# A Helical Minibinder Against a Panacea Domain

The target was an antitoxin SocA-like Panacea domain-containing protein from Bacteroidota, and the starting design was a helical minibinder of 71 residues. All structures and binding outcomes described here were predicted by computer, not measured.

Target sequence: MNFKIDKSKAINSILYILNVLKGQGIPSDLHKVMKLLYFSDREHLVTYGFPITGDTYLKQQFGPVPSFSNYVVKGEEPDFKGIVSKDGIILSTDQQADLDDLSQSEVECLDHAIKKYSQYSFEDLTEISHDHAWNNSDWEIGYDKIAVEGNADGDMLAFINEKILNNNISFS

Starting design: MEEELKKSIERFFKSLSKPLKRVFKRLFRPFLKGKLTAKEVASAFGLTEEEIEFLKEFLGFEEYYEKYLKV

Predicted starting complex, target first:
């Protein structure tokens, strides 16, 4: 068990990435969007002790993939159909992110990830995301490993691990 | 009501280990600056939004900040 998914944050993070990439003229392919979510969640986690989305990261062939977000962009989440259009691997949207649903810390982390990683090729993003957290996971990539990958300090790791343990103890 | 919230908050701070107090302090400044919402901080520490908003006003008092948040 990890963090709890915040569906509103996940939806608005996806929309924000698509809005920004469109304004920059950068194609929003599925792989790139999934990796930008990963990198932004990682930064927010190690900076503030909790992720933006809380999505479940799965170990996939080409790196970590946020499960709920992946279903949304593929049109496979019933409550969120039509929010994202997919033509082959290219994602697009006619909707704007609701910035009242994203805190300033979250927008900053999304912006940092886009600035740093949006110009990388598929192969480069894959290689970068085949990180220690990915390599040392079987099925699901735990936020404890993501926090180590993001270089969280000892105080922050203690805090993150406390949060993870409390979620695992809940037995919902 | 204010006295009960104050006592509840004092118990909360006394329950935190030194590492967790340092993380709380690290997050509270971004919260005061509007970077983090009361909902986010409340969720992170298992408090209510009302308790976090009260802390915002309460920790504005120099004496209490020095007593419980200076590490």

The binder leaned on the target mainly through its second and third helices. Its Leu20, Val23 and Phe45 gathered around target Phe159, while Arg22 and Arg26 formed salt bridges with target Asp155 and Asp153, respectively. Binder Leu27, Pro30 and Leu36 covered target Tyr48, and binder Glu40 and Ala44 lay against target Phe50. From the loop between the two helices, Lys35 made a backbone hydrogen bond with target Ser105 and a salt bridge with target Glu108.

## 1. Leu20 to Ile

The first candidate swapped Leu20, which rested on target Phe159 from helix 2, for its isomer Ile. The swap was predicted to improve binding and was carried forward. Ile20 met the same ring, so moving the branch closer to the backbone may simply have given a snugger hydrophobic fit.

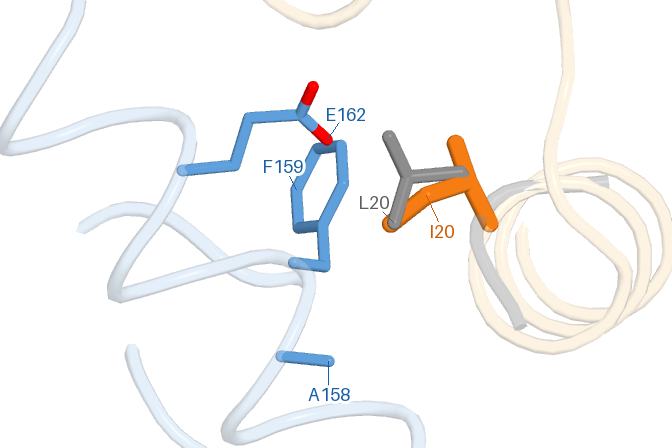
Leu20 to Ile, with the old side chain in gray, the new one in orange, and target Ala158, Phe159 and Glu162 in blue. Here and below, any dashes link polar atoms that lie close in one sampled model; the discussion ignores those that don't recur across predictions.

## 2. Val23 to Leu

One helical turn along, Val23 touched target Asp155, Met156 and Phe159. Changing it to Leu was computed to be strongly unfavorable, and Val stayed. Leu23 no longer reached target Asp155, and packing was also lost between binder Arg26 and target Met156, and between binder Lys35 and target Glu108. The longer side chain probably crowded a close-fitting site and shifted its neighbors.

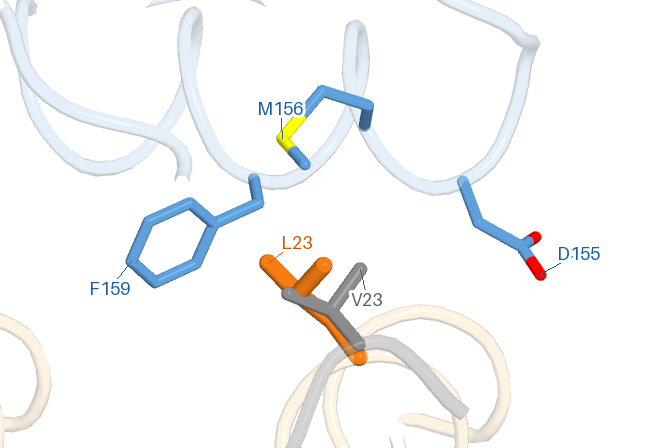
Val23 to Leu beside target Asp155, Met156 and Phe159.

## 3. Pro19 to Arg

Pro19, early in helix 2, lay against target Asp155. With Arg in its place, predicted binding was essentially unchanged, and the swap was not kept. Arg19 contacted target Gly154 and formed a salt bridge with Asp155. That carboxylate already had a partner in binder Arg22, which may be why a second positive charge added little.

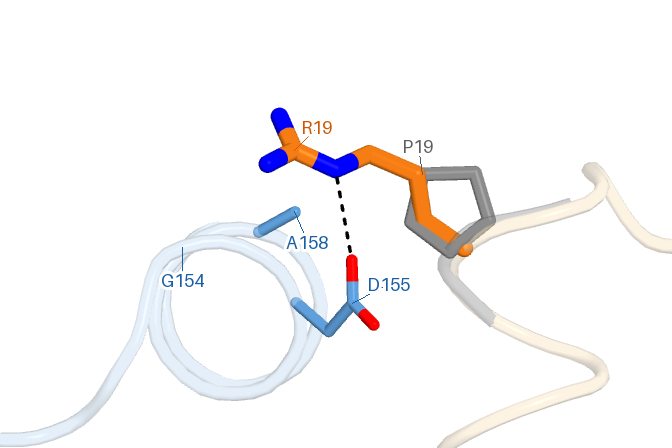
Pro19 to Arg with target Gly154, Asp155 and Ala158.

## 4. Ile9 to Val, Pro30 to Ala, Glu51 to Asn, Lys70 to Asn

Of the four residues swapped here, only Pro30 in helix 2 had a steady partner, target Tyr48. The combination was computed to be favorable and, with Ile20, became the best design so far.

Ala30 still touched target Tyr48, Asn51 in helix 4 reached target Phe171, and Val9 and Asn70 made no lasting contact. Binder Arg26 lost its packing against target Met156, and binder Glu40 its salt bridge to target Lys9. Replacing a helical proline with alanine could have steadied helix 2, but no single swap could be credited.

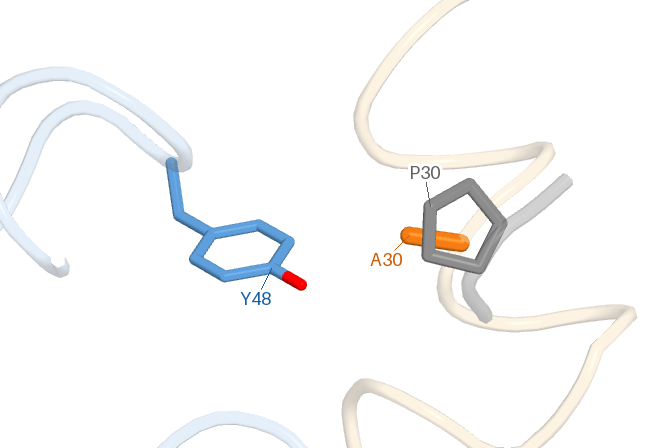
Pro30 to Ala next to target Tyr48.

## 5. Ser8 to Ala

Binder Ser8, in helix 1, only grazed target Phe171. Swapping it for Ala was computed to be neutral, so Ser remained. Ala8 brushed target Phe171 and Ser172, apparently too lightly for the missing hydroxyl to matter.

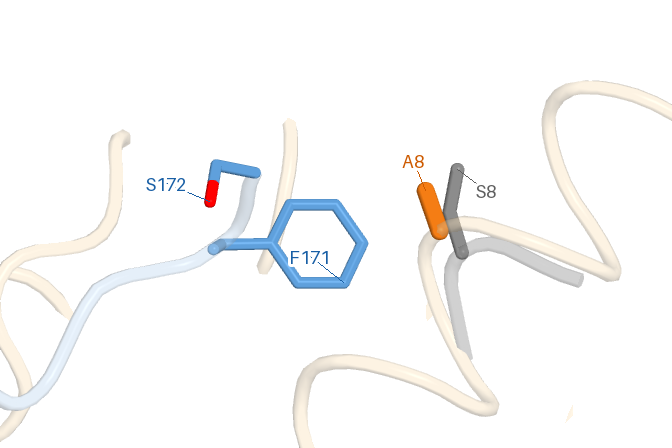
Ser8 to Ala near target Phe171 and Ser172.

## 6. Ile20 to Ala, Leu27 to Lys, Lys33 to Phe, Leu55 to Gln

Three of these swaps fell in helix 2, where Ile20 now touched target Ala158, Phe159 and Glu162, Leu27 lay on target Tyr48, and Lys33 skimmed target Gln104. Leu55 in helix 4 had no steady partner. The candidate was predicted to impair binding severely and was set aside.

It could not be placed reliably on the target, so its contacts were unknown. Trimming Ile20 and putting a charge at position 27 plausibly spoiled the hydrophobic face, though the other swaps may have contributed.

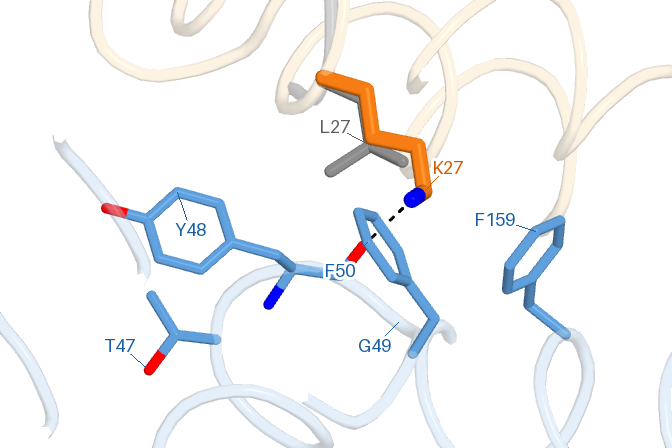
Leu27 to Lys with target Thr47, Tyr48, Gly49, Phe50 and Phe159.

## 7. Ser15 to Thr, Leu27 to Arg, Lys35 to Ile, Glu40 to Tyr

Ser15 in helix 1 lay off the interface, whereas Leu27 touched target Tyr48 and Lys35 held target Ser105 and Glu108. Glu40 rested on target Phe50 and hydrogen-bonded to Ser103, close to the like charge of Glu106. Together the swaps were computed to be highly unfavorable, and none was retained.

Again no dependable binding mode emerged. A hydrophobic contact and two polar attachments had been altered at once, and any of them might account for the loss.

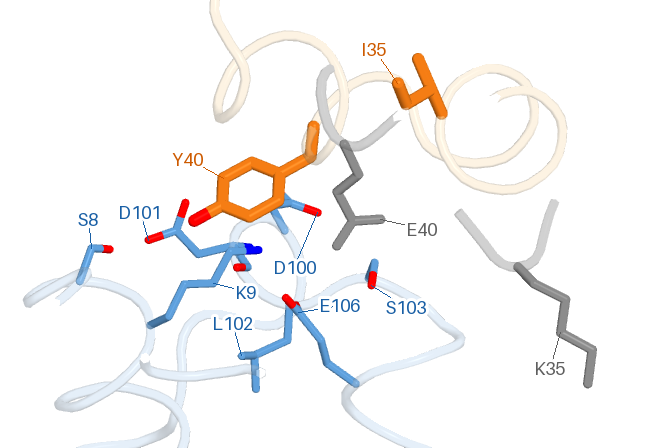
Lys35 to Ile and Glu40 to Tyr, overlaid on the earlier design's pose, with target residues including Lys9, Leu102, Ser103 and Glu106.

## 8. Ala30 to Gly, Glu40 to Asp, Phe45 to Leu, Gly46 to Leu

Before these swaps, Ala30 touched target Tyr48, Glu40 engaged target Phe50 and Ser103, Phe45 met target Phe159, and the loop residue Gly46 just reached target Ile169. Binding was predicted to be greatly impaired, leaving the best design so far in place.

Gly30 let go of target Tyr48. Asp40 traded the hydrogen bond to target Ser103 for a salt bridge with Lys9, and binder Lys35 stopped packing against target Glu108. Leu45 kept target Phe159, while Leu46 only brushed the surface. Glycine's weak helix propensity and the loss of an aromatic ring were both possible causes.

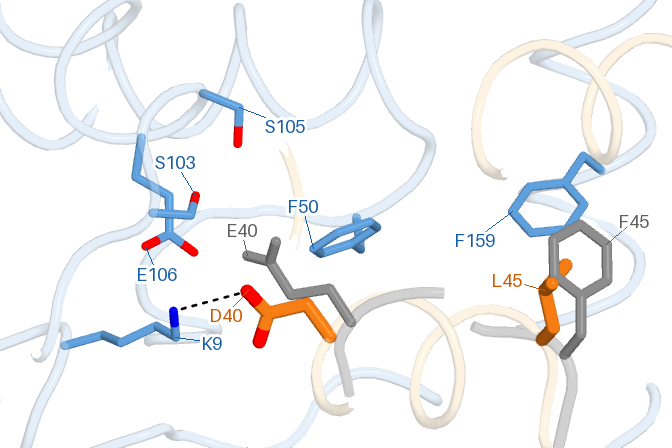
Glu40 to Asp and Phe45 to Leu with target Lys9, Phe50, Ser103, Ser105, Glu106 and Phe159.

## 9. Arg11 to Lys, Leu27 to Lys, Glu40 to Arg, Gly46 to Tyr

Arg11 in helix 1 had no steady contact. The other swaps revisited Leu27 on target Tyr48, Glu40 on target Phe50 and Ser103, and Gly46 near target Ile169. This set was computed to be very unfavorable and was dropped.

Its position on the target was uncertain. Arg40 might have suited the nearby target Glu106, but no benefit was apparent. All three candidates with a positive charge at position 27 lacked a reliable pose, which cast suspicion on that change without isolating it.

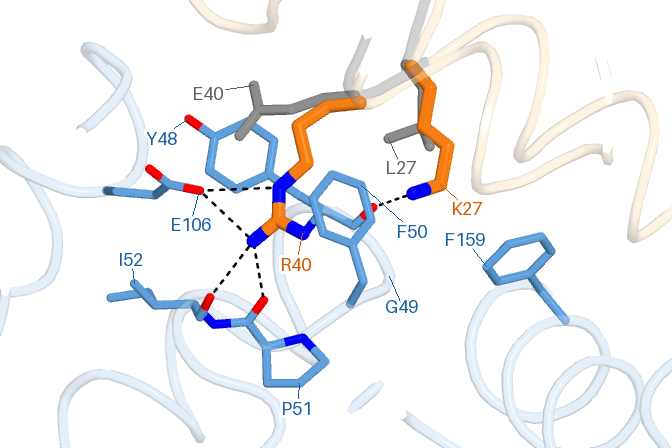
Glu40 to Arg and Leu27 to Lys with target residues including Tyr48, Phe50, Glu106 and Phe159.

## 10. Leu16 to Ala, Arg26 to Lys, Ala30 to Glu, Leu36 to Phe

Leu16 lightly touched target Ile169 from a loop, Arg26 paired with target Asp153, and Ala30 and Leu36 both bordered target Tyr48. The four swaps were predicted to impair binding sharply and were discarded.

Most contacts survived. Lys26 kept the salt bridge, Glu30 and Phe36 stayed on target Tyr48, and Phe36 added target Ser105. Binder Lys35 gained a backbone hydrogen bond with target Gln104, while binder Glu40 exchanged target Ser103 for Lys9. The contacts did not explain so large a loss, although extra bulk and charge around Tyr48 may have played a part.

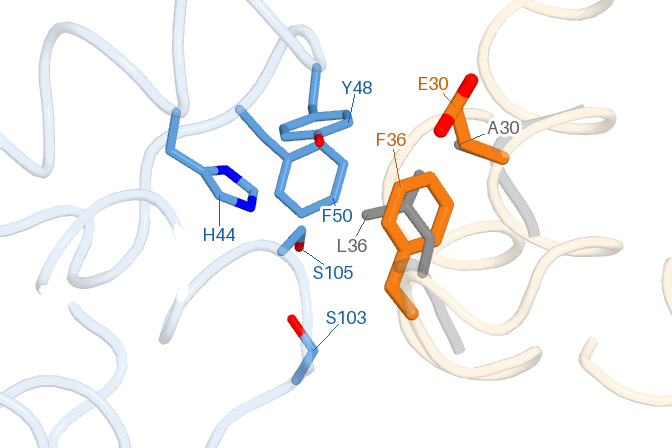
Leu36 to Phe and Ala30 to Glu with target His44, Tyr48, Phe50, Ser103 and Ser105.

## 11. Lys14 to Asn

Lys14 in helix 1 had no lasting contact with the target. Its swap to Asn made no appreciable difference to predicted binding and was not adopted. Asn14 was equally detached, as expected for a position away from the interface.

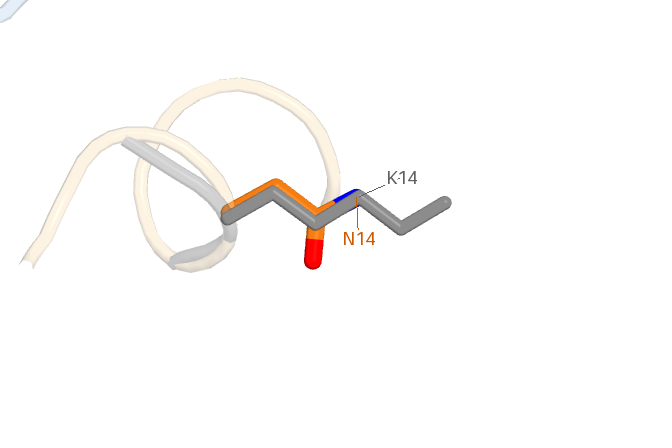
Lys14 to Asn, with no target residue near enough to be drawn.

## 12. Ser43 to Asp

Ser43 in helix 3 hydrogen-bonded through its backbone to target Lys163. The Asp candidate was computed to be about level with the best design so far, and Ser stayed. The bond persisted, presumably because it did not depend on the side chain, and the new carboxylate formed no salt bridge with the lysine.

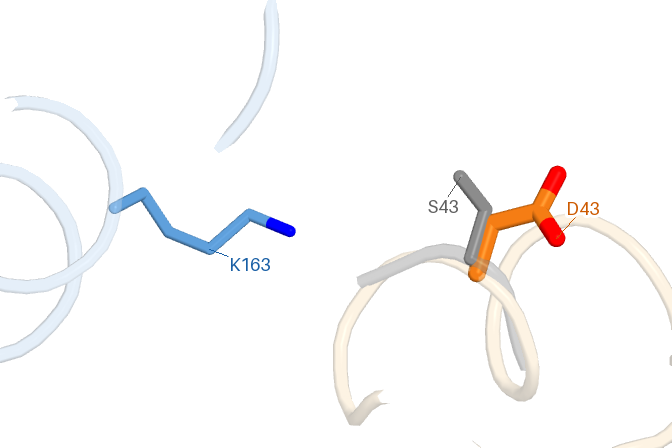
Ser43 to Asp beside target Lys163.

## 13. Leu27 to Phe

This time Leu27, on target Tyr48, was swapped alone. Phe at this position was predicted to impair binding heavily, so Leu was retained.

The ring touched more of the target, adding Gly49, Phe50 and Phe159. Binder Arg26 and Glu40 gained salt bridges with target Asp155 and Lys9, and binder Leu36 reached target Phe50. However, binder Ala44 came off Phe50, and binder Lys35 lost its packing against target Glu108. The ring probably acted as a wedge, making new contacts at the expense of the overall fit.

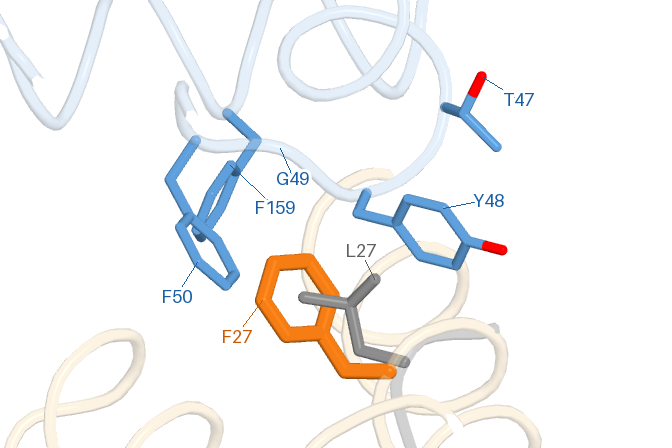
Leu27 to Phe among target Thr47, Tyr48, Gly49, Phe50 and Phe159.

## 14. Lys6 to Glu, Glu40 to Gln, Asn51 to Glu, Tyr68 to Phe

Lys6 and Tyr68 lay off the interface, Glu40 engaged target Phe50 and Ser103 near Glu106, and Asn51 touched target Phe171. The swaps were predicted neither to improve nor to impair binding noticeably, and were not carried forward.

Gln40 kept both contacts and replaced the like-charge encounter with a hydrogen bond to target Glu106. Glu51 left target Phe171, and binder Lys35 no longer packed against target Glu108. Gains and losses may have cancelled, or each may have been small.

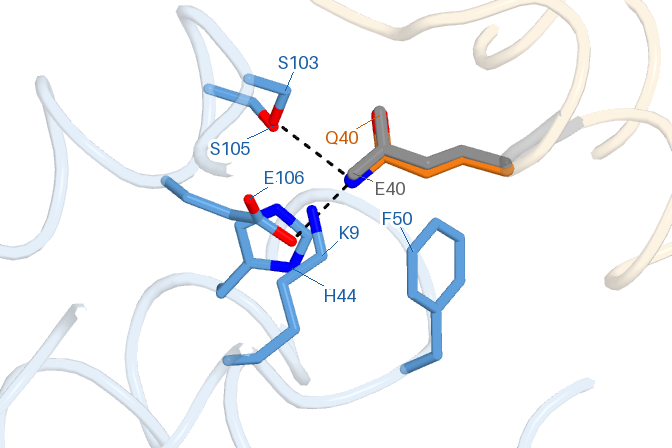
Glu40 to Gln with target Lys9, His44, Phe50, Ser103, Ser105 and Glu106.

## 15. Val9 to Leu, Leu27 to Phe, Lys35 to Arg, Leu47 to Phe

Val9 had no steady partner, Leu27 lay on target Tyr48, Lys35 held target Ser105 and Glu108, and the loop residue Leu47 touched target Phe171. The candidate was computed to be strongly unfavorable and was not kept.

Arg35 preserved the hydrogen bonds and salt bridge, Phe47 stayed on target Phe171, and binder Leu5, Ser8 and Leu9 joined it there. Yet Phe27 again spread onto target Phe50 and Phe159, and binder Ala44 again lost Phe50. Given its effect alone, Phe27 was the likeliest cause.

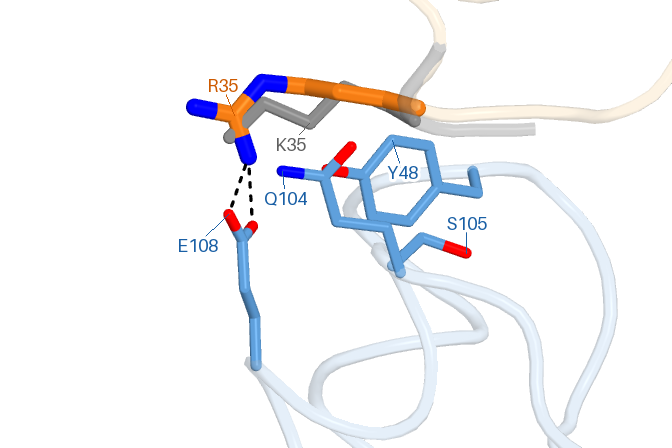
Lys35 to Arg with target Tyr48, Gln104, Ser105 and Glu108.

## The final design and what the target wants

The best design overall was candidate 4, which was predicted to bind far better than the start. It carried Leu20 to Ile together with Ile9 to Val, Pro30 to Ala, Glu51 to Asn and Lys70 to Asn.

Final design: MEEELKKSVERFFKSLSKPIKRVFKRLFRAFLKGKLTAKEVASAFGLTEENIEFLKEFLGFEEYYEKYLNV

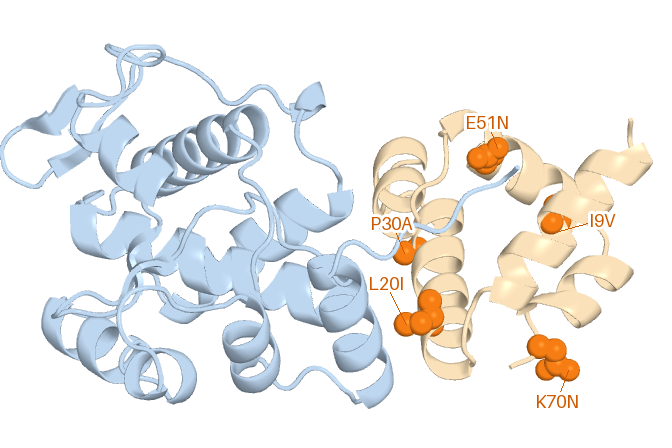
The final complex, with the target in pale blue, the binder in pale orange, and side chains that differ from the start as orange spheres.

The predictions favored a closely sized hydrophobic face over the target's aromatic rings: binder Ile20, Val23 and Phe45 on target Phe159; Leu27, Ala30 and Leu36 on target Tyr48; and Ala44 on target Phe50. Binder Phe12, Leu47 and Asn51 also met target Phe171. At the rim, the favored design kept positive side chains at positions 22, 26 and 35, opposite target Asp155, Asp153 and Glu108, though none was tested alone. Position 40 appeared to accept Glu or Gln, both able to lie on target Phe50 and hydrogen-bond to Ser103.

The predictions argued most clearly against added bulk at the center, whether Leu at position 23 or Phe at 27, and less directly against a positive charge at 27. Single swaps at positions 8, 14, 19 and 43 brought no computed gain, even with a new salt bridge. They favored compact, branched aliphatic side chains at positions 20, 23 and 27, where fit appeared to matter more than additional contacts.